# Antibody side chains at a mixed-charge site on an HxlR-type protein

A surface that mixes acidic and basic groups is difficult to complement, because a charge that suits one residue may repel its neighbour. The site on this bacterial HTH hxlR-type domain-containing protein posed that problem, with charged helices lying beside strands that offered backbone hydrogen bonds and small hydrophobic patches. All structures and binding outcomes here were predicted computationally, and none was measured.

Target sequence: MRILEGRWKLVILFHLFGGAVLRFSELERAIPGISQKMLIQQLRQMESDEIVQRIVHHQVPPKVEYCLTDWGQALCPALDALLTWAINKPDDDPAG

Starting antibody Fv: VH: QVQLQESGPGLVKPSETLSLTCTVSGFFSPGYFWHWVRQAPGKGLEWLGVIIGGGKTEYNTPFTSRLTISVDTSKNQFSLKLSSVTAADTAVYYCARGVSNWFKHWGQGTLVTVSS VL: EIVLTQSPDFQSVTPKEKVTITCRASQSIDDYLHWYQQKPDQSPKLLIKHASVLQSGIPSRFSGSGSGTDFTLTINSLEAEDAATYYCQQDEEYPLTFGQGTKLEIK

Predicted starting complex, target first:
């Protein structure tokens, strides 16, 4: 489970689920509190772990985007199951 | 356990079109990056181009006018066509696959000689 | 386009010695630098991606370091089977480019 270790990888995965293709700046805006240095580090590690792929566009100005690999996309059902389990936690129902 | 195999004519005449096919055995997905790389005899490696999901292509600058890379998912193949060849295009041609722009899986390579 | 310059072009080395190969990029490529080994009449084999991430199945005597413009591939305690040509390759931007190669031979 090392590939999911850390504060930010699950959040990044969440924003890339469903075939989303996002630029670095879009991810940065979508994840309040992450530094540029941390986002760079996380994306590079996720790319090395083959969860994320980096899409480079040969254009002016240069454009770089990120999306999940097929293997990264395969995490969706597992994380959805965990999320469903967490949502169904019995509630303390304060009156109102 | 994915295997890539190049196929096509080993001899091509000048000014004609070089055409190669890479056949993929094992898992095939348009989500992978499908590259062509070549190596002239005794020389270094030269990246030609890539095709990625949705059929999007990127070509090395000297080849933009004469290179076409395509994919046929029904046959688990991707192909290279290089038009107007000269002796300078004589090389071993490799197909390669990655989840990004580094080349984890390579074909065995096929020598294409451009000669009259 | 990003030019990668390797040094040396050729090196004859004694088994068990440490070997260092360098790759210099014409502009910063962060750590988007990968190393390949190619033995005669074989396809290249990926050794290291992202400057320092050793690939599965590659002996631990191989390591990589560097970022920005200067990168190093190190072979600790060279084995006879390591005689090959080594290439660096960048993917910071298109076109993807390779270094010119470094040929290692065994004395």

Residues were numbered sequentially along each chain. At the start, the light chain met target R44, S48 and R54, the heavy chain met Q53 and D70, and both reached E47, E50 and H58. Each mutant was built from and compared with the reference, meaning the best design up to that point.

## Light-chain D30N

Light-chain D30N left computed binding essentially unchanged. Neither aspartate nor asparagine held a stable contact from this CDR-L1 position, which probably explains why the charge was dispensable. The starting design remained the reference.

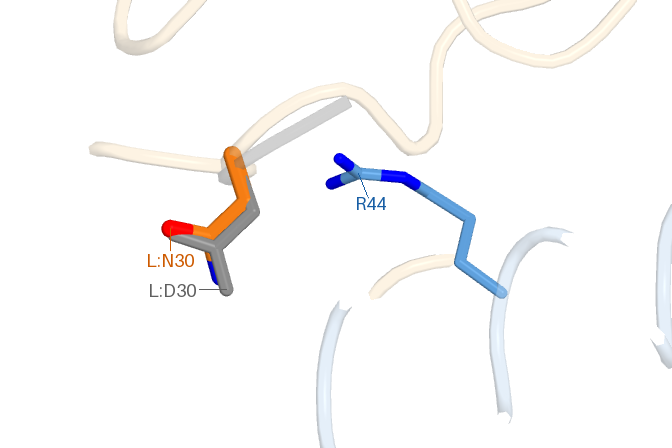
Light-chain D30N is shown near target R44, with the old side chain gray, the new one orange and the target blue. Dashes in these pictures mark polar contacts in a single prediction; the discussion ignores those that don't recur across predictions.

## Heavy-chain F27R and light-chain E92G

Heavy-chain F27R with light-chain E92G scored level with the reference and was not retained. In CDR-H1, phenylalanine had only grazed target D70, and arginine found no lasting partner. In CDR-L3, a backbone hydrogen bond to target R54 faded to marginal contact, with no evident net cost.

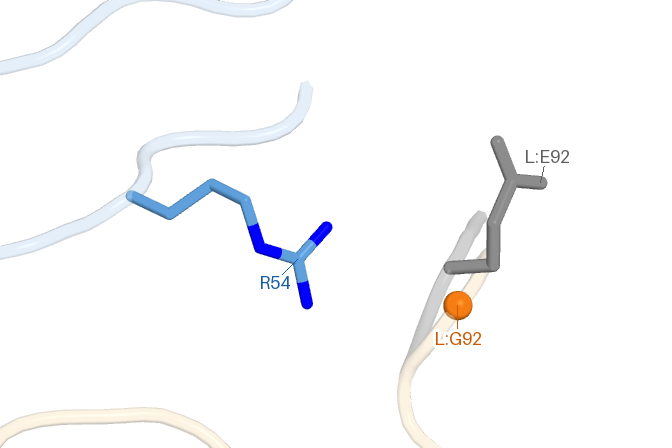
Light-chain E92G is shown beside target R54.

## Heavy-chain N101F

Heavy-chain N101F was predicted to be harmful and was discarded. The CDR-H3 asparagine had lightly brushed target R54 and V56. A phenyl ring may have been too bulky there, but the mutant could not be placed reliably on the target, leaving its contacts unknown.

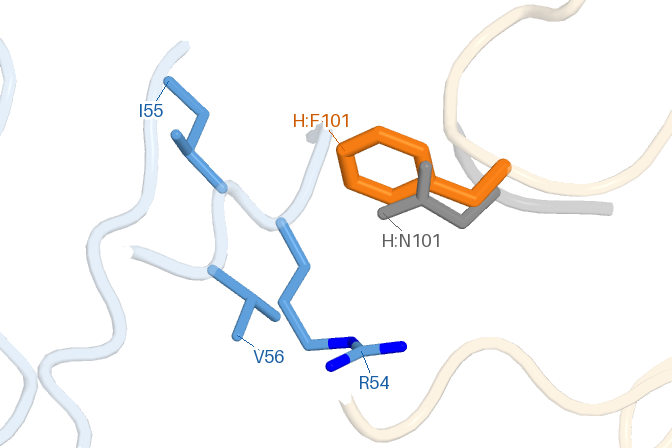
Heavy-chain N101F is shown with target R54, I55 and V56.

## Light-chain D31E

With light-chain D31E, computed binding went up sharply, and this mutant became the reference. Both acids packed against target R44 from CDR-L1 and formed a salt bridge with it, so the kinds of contact did not explain the gain. The extra methylene of glutamate may have let the carboxylate meet the arginine with less strain.

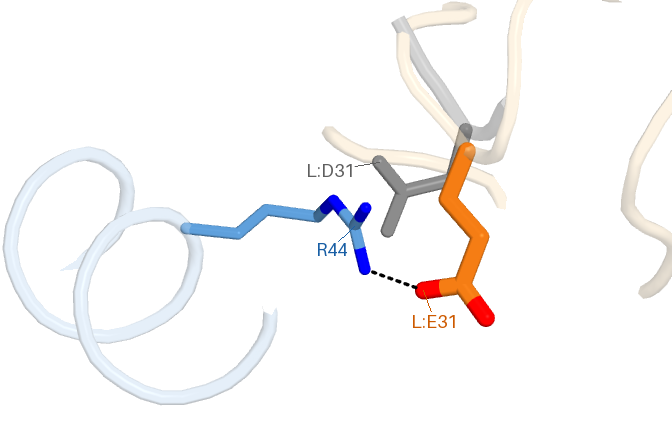
Light-chain D31E is shown beside target R44.

## Heavy-chain F27K and V99R

The heavy-chain double mutant F27K and V99R scored below the reference and was set aside. Lysine gained a salt bridge to target D70. In CDR-H3, arginine preserved valine's packing against target E50 and its backbone hydrogen bond to Q53, while adding contact with T69 and salt bridges to E50 and D70. These ion pairs may not have repaid the cost of desolvating and ordering long side chains, although neither mutation was tested alone.

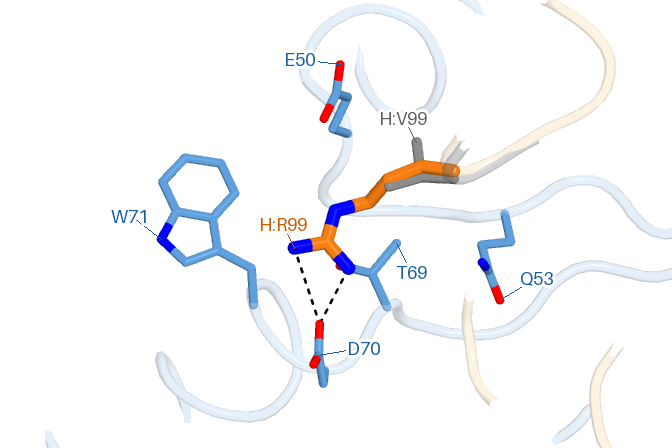
Heavy-chain V99R is shown among target E50, Q53, T69 and D70.

## Heavy-chain V99N

The modelled interface deteriorated with heavy-chain V99N, so valine was kept. Asparagine maintained the existing contacts, hydrogen-bonded to target E50 and packed against T69. A plausible reading is that the compact, nonpolar, β-branched valine suited this position better than a polar group, even one that found a partner.

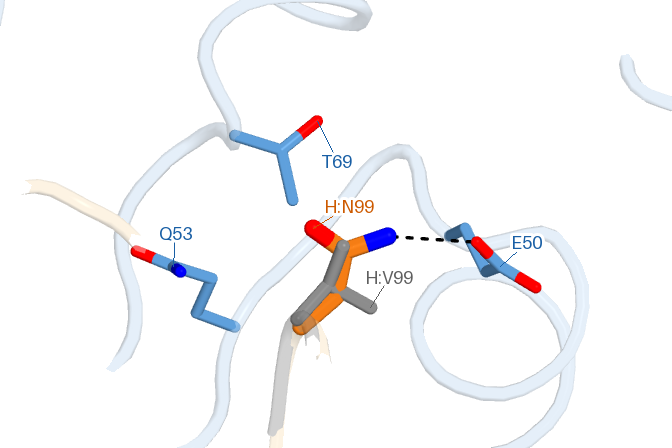
Heavy-chain V99N is shown with target E50, Q53 and T69.

## Heavy-chain G53R

Heavy-chain G53R was predicted to be helpful and joined light-chain D31E in the reference. The CDR-H2 glycine had made no persistent contact, whereas arginine reached far enough to hydrogen-bond to target Q53. That glutamine was already engaged by the antibody's backbone, and the new side chain probably reinforced this attachment.

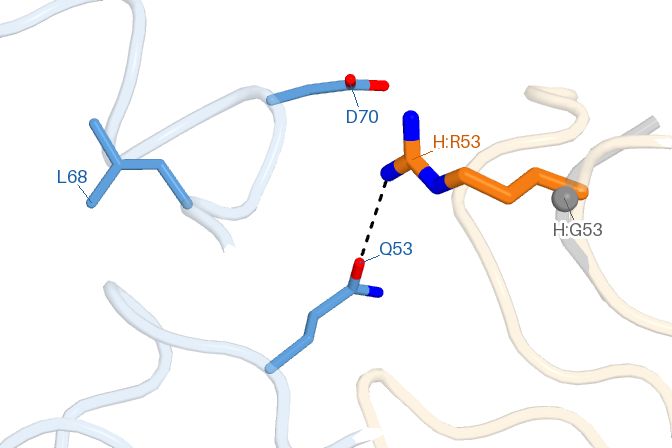
Heavy-chain G53R is shown near target Q53, L68 and D70.

## Heavy-chain P30D and light-chain Y94L

When heavy-chain P30D was combined with light-chain Y94L, the modelled interface improved, and both were carried forward. Neither proline nor aspartate steadily engaged the target from CDR-H1. In CDR-L3, tyrosine had packed against target V56 and H58, with a backbone hydrogen bond to H58. Leucine lost that bond but extended the packing to H57.

Elsewhere, heavy-chain E58 gained packing against target H57, heavy-chain Y59 a backbone hydrogen bond to target H58, and heavy-chain S100 a hydrogen bond to the backbone of target R54. The smaller leucine may have let this strand settle closer, but its effect could not be separated from that of replacing proline.

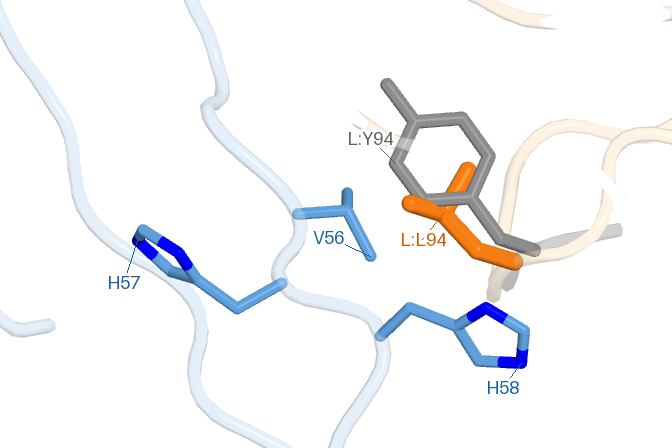
Light-chain Y94L is shown with target V56, H57 and H58.

## Light-chain H50E and P95L

Computed binding went down with light-chain H50E and P95L, and neither was kept. The CDR-L2 histidine had rested against target R44, E47 and S48. Glutamate packed against and hydrogen-bonded to S48, but brought a negative charge close to E47, a likely source of repulsion.

In CDR-L3, leucine made fuller contact with target H58 than proline had, and light-chain L94 gained a backbone hydrogen bond there. However, heavy-chain F33, E58 and Y59 lost contacts with target Q53, H57 and H58, respectively. Either mutation could have contributed.

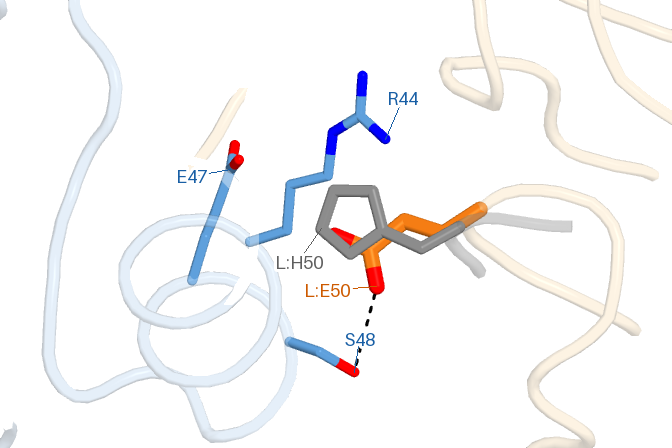
Light-chain H50E is shown among target R44, E47 and S48.

## Heavy-chain S100Q

Heavy-chain S100Q scored far below the reference and was rejected. The CDR-H3 serine had packed against target E47 and hydrogen-bonded to both E47 and the R54 backbone. Glutamine bonded instead to the backbones of E47, V52 and R54. Meanwhile, heavy-chain F33 and W102 lost their packing against target I55 and E47, and light-chain Y32 parted from target R44. The longer side chain appeared to wedge apart a closely fitted region.

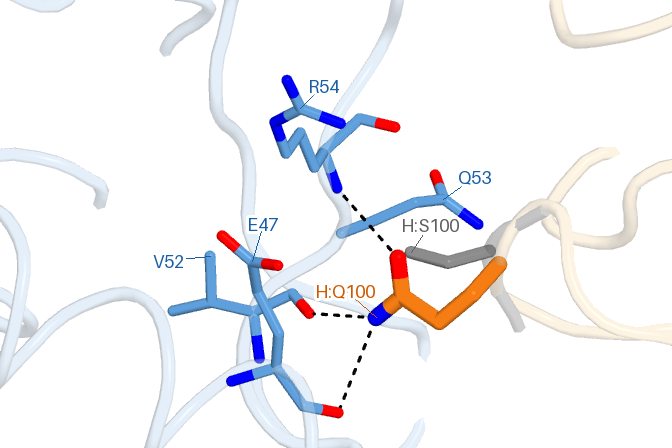
Heavy-chain S100Q is shown with target E47, V52, Q53 and R54.

## Light-chain Y32E

Light-chain Y32E was predicted to be harmful, and the reference stood. The CDR-L1 tyrosine had lain against target R44 and R54. Glutamate formed a salt bridge with R44 but also approached target E47, while light-chain E92 gained a salt bridge to target R54. Lost aromatic packing and repulsion between the acids probably outweighed the new ion pairs.

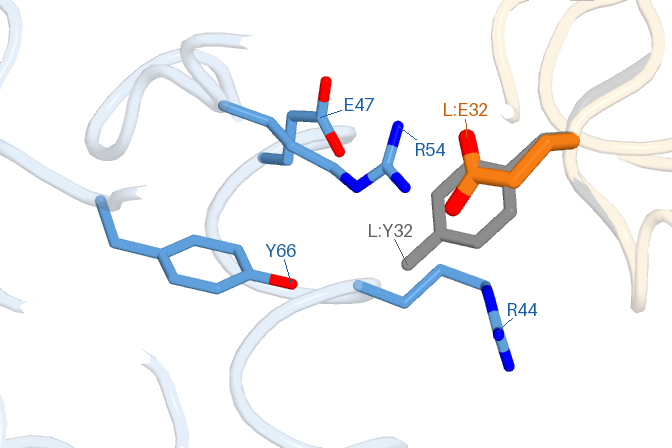
Light-chain Y32E is shown near target R44, E47, R54 and Y66.

## Heavy-chain K56R and N101S

Together, heavy-chain K56R and N101S were predicted to be harmless, but offered no advantage and were not adopted. The CDR-H2 lysine had no stable contact in this reference, and arginine only skimmed target I55, H57 and E65. Serine gave up asparagine's faint contacts with target R54 and V56, and heavy-chain V99 lost its packing against target T69. These contacts seemed to matter little on balance.

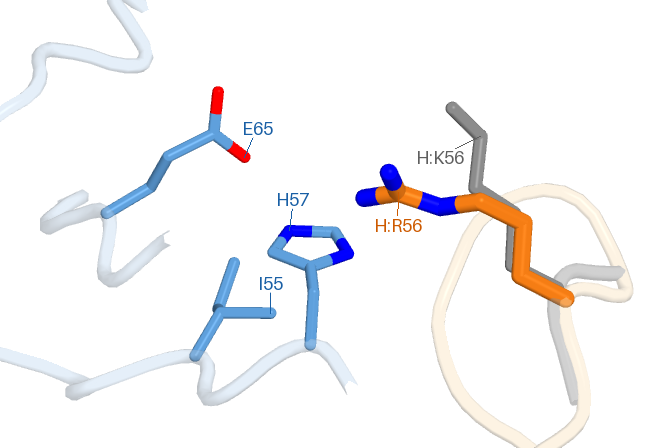
Heavy-chain K56R is shown with target I55, H57 and E65.

## Light-chain E92V

Computed binding held steady with light-chain E92V, leaving the reference unchanged. Valine made the same hydrogen bond to target R54 as glutamate had. The bond came from the antibody's backbone, which probably explains the tolerance of such different side chains.

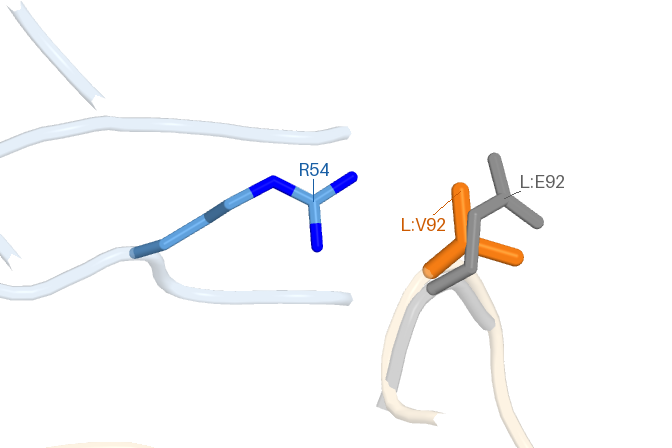
Light-chain E92V is shown beside target R54.

## Heavy-chain V99L and light-chain H50W

The modelled interface deteriorated severely with heavy-chain V99L and light-chain H50W, and both were dropped. Leucine kept valine's contacts with target E50, Q53 and T69, and tryptophan kept histidine's with R44, E47 and S48. The losses lay elsewhere: heavy-chain F33 and R53 disengaged from target Q53, and heavy-chain Y59 from target H58. Added bulk at either or both positions may have shifted the antibody on the target.

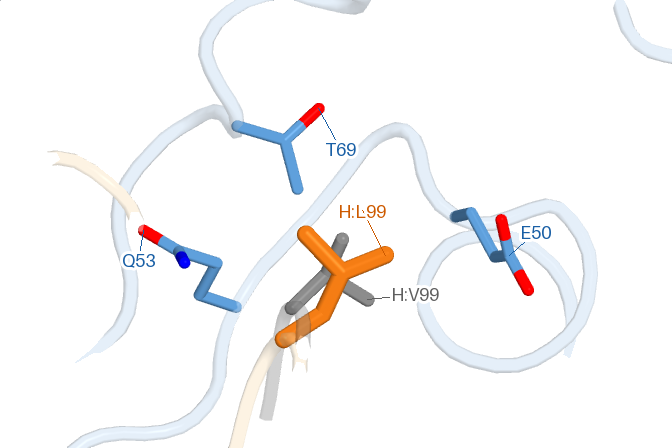
Heavy-chain V99L is shown with target E50, Q53 and T69.

## Heavy-chain S100Y and N101S

Computed binding went down steeply with heavy-chain S100Y and N101S, so the pair was not retained. S100 had linked target E47 and R54, with N101 at the fringe of the contact, but the mutant gave no trustworthy bound structure for comparison. Crowding by tyrosine was the likelier cause, since N101S had been tolerated alongside K56R and S100Q alone had scored very poorly.

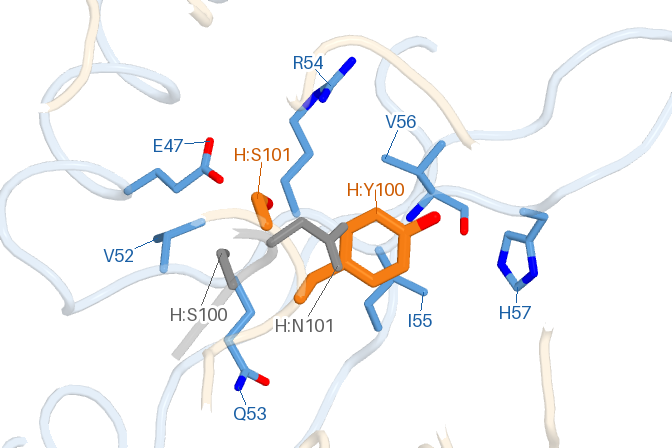
Heavy-chain S100Y and N101S are superimposed on the reference pose, with target E47 and V52 through H57.

## The final design and the preferences of the site

The best design carried heavy-chain P30D and G53R with light-chain D31E and Y94L. It scored far above the start, and its interface was predicted with confidence.

Final antibody Fv: VH: QVQLQESGPGLVKPSETLSLTCTVSGFFSDGYFWHWVRQAPGKGLEWLGVIIRGGKTEYNTPFTSRLTISVDTSKNQFSLKLSSVTAADTAVYYCARGVSNWFKHWGQGTLVTVSS VL: EIVLTQSPDFQSVTPKEKVTITCRASQSIDEYLHWYQQKPDQSPKLLIKHASVLQSGIPSRFSGSGSGTDFTLTINSLEAEDAATYYCQQDEELPLTFGQGTKLEIK

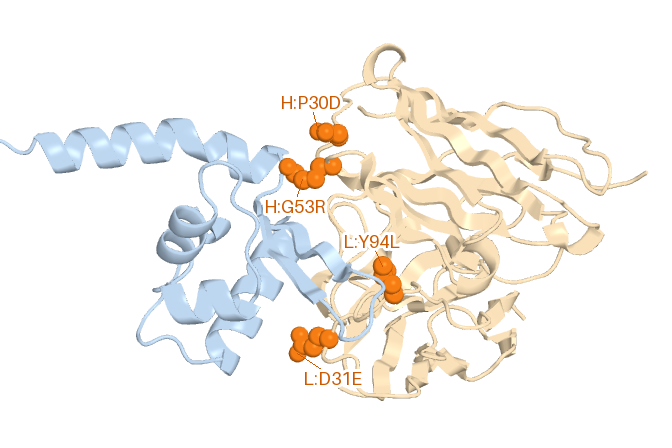
The final complex is shown with the target pale blue, the antibody pale orange and side chains that differ from the start as orange spheres.

On the light chain, the predictions favored glutamate over aspartate at position 31 to pair with target R44, an aromatic residue at 32 against R44 and R54, and histidine at 50 across R44, E47 and S48. Leucine at light-chain 94, tested only with heavy-chain P30D, covered target V56 through H58. Light-chain positions 30 and 92 were permissive.

On the heavy chain, they favored arginine at position 53 to reach target Q53, a compact valine at 99 against E50 and T69, and a small hydrogen-bonding serine at 100 between E47 and R54. Heavy-chain K104 and light-chain K49 formed salt bridges with target E50, but were never varied.

The predictions disfavored larger side chains at heavy-chain positions 99 to 101 and new acids near target E47. Additional salt bridges or hydrogen bonds did not reliably raise computed binding, particularly when they came at the expense of existing packing.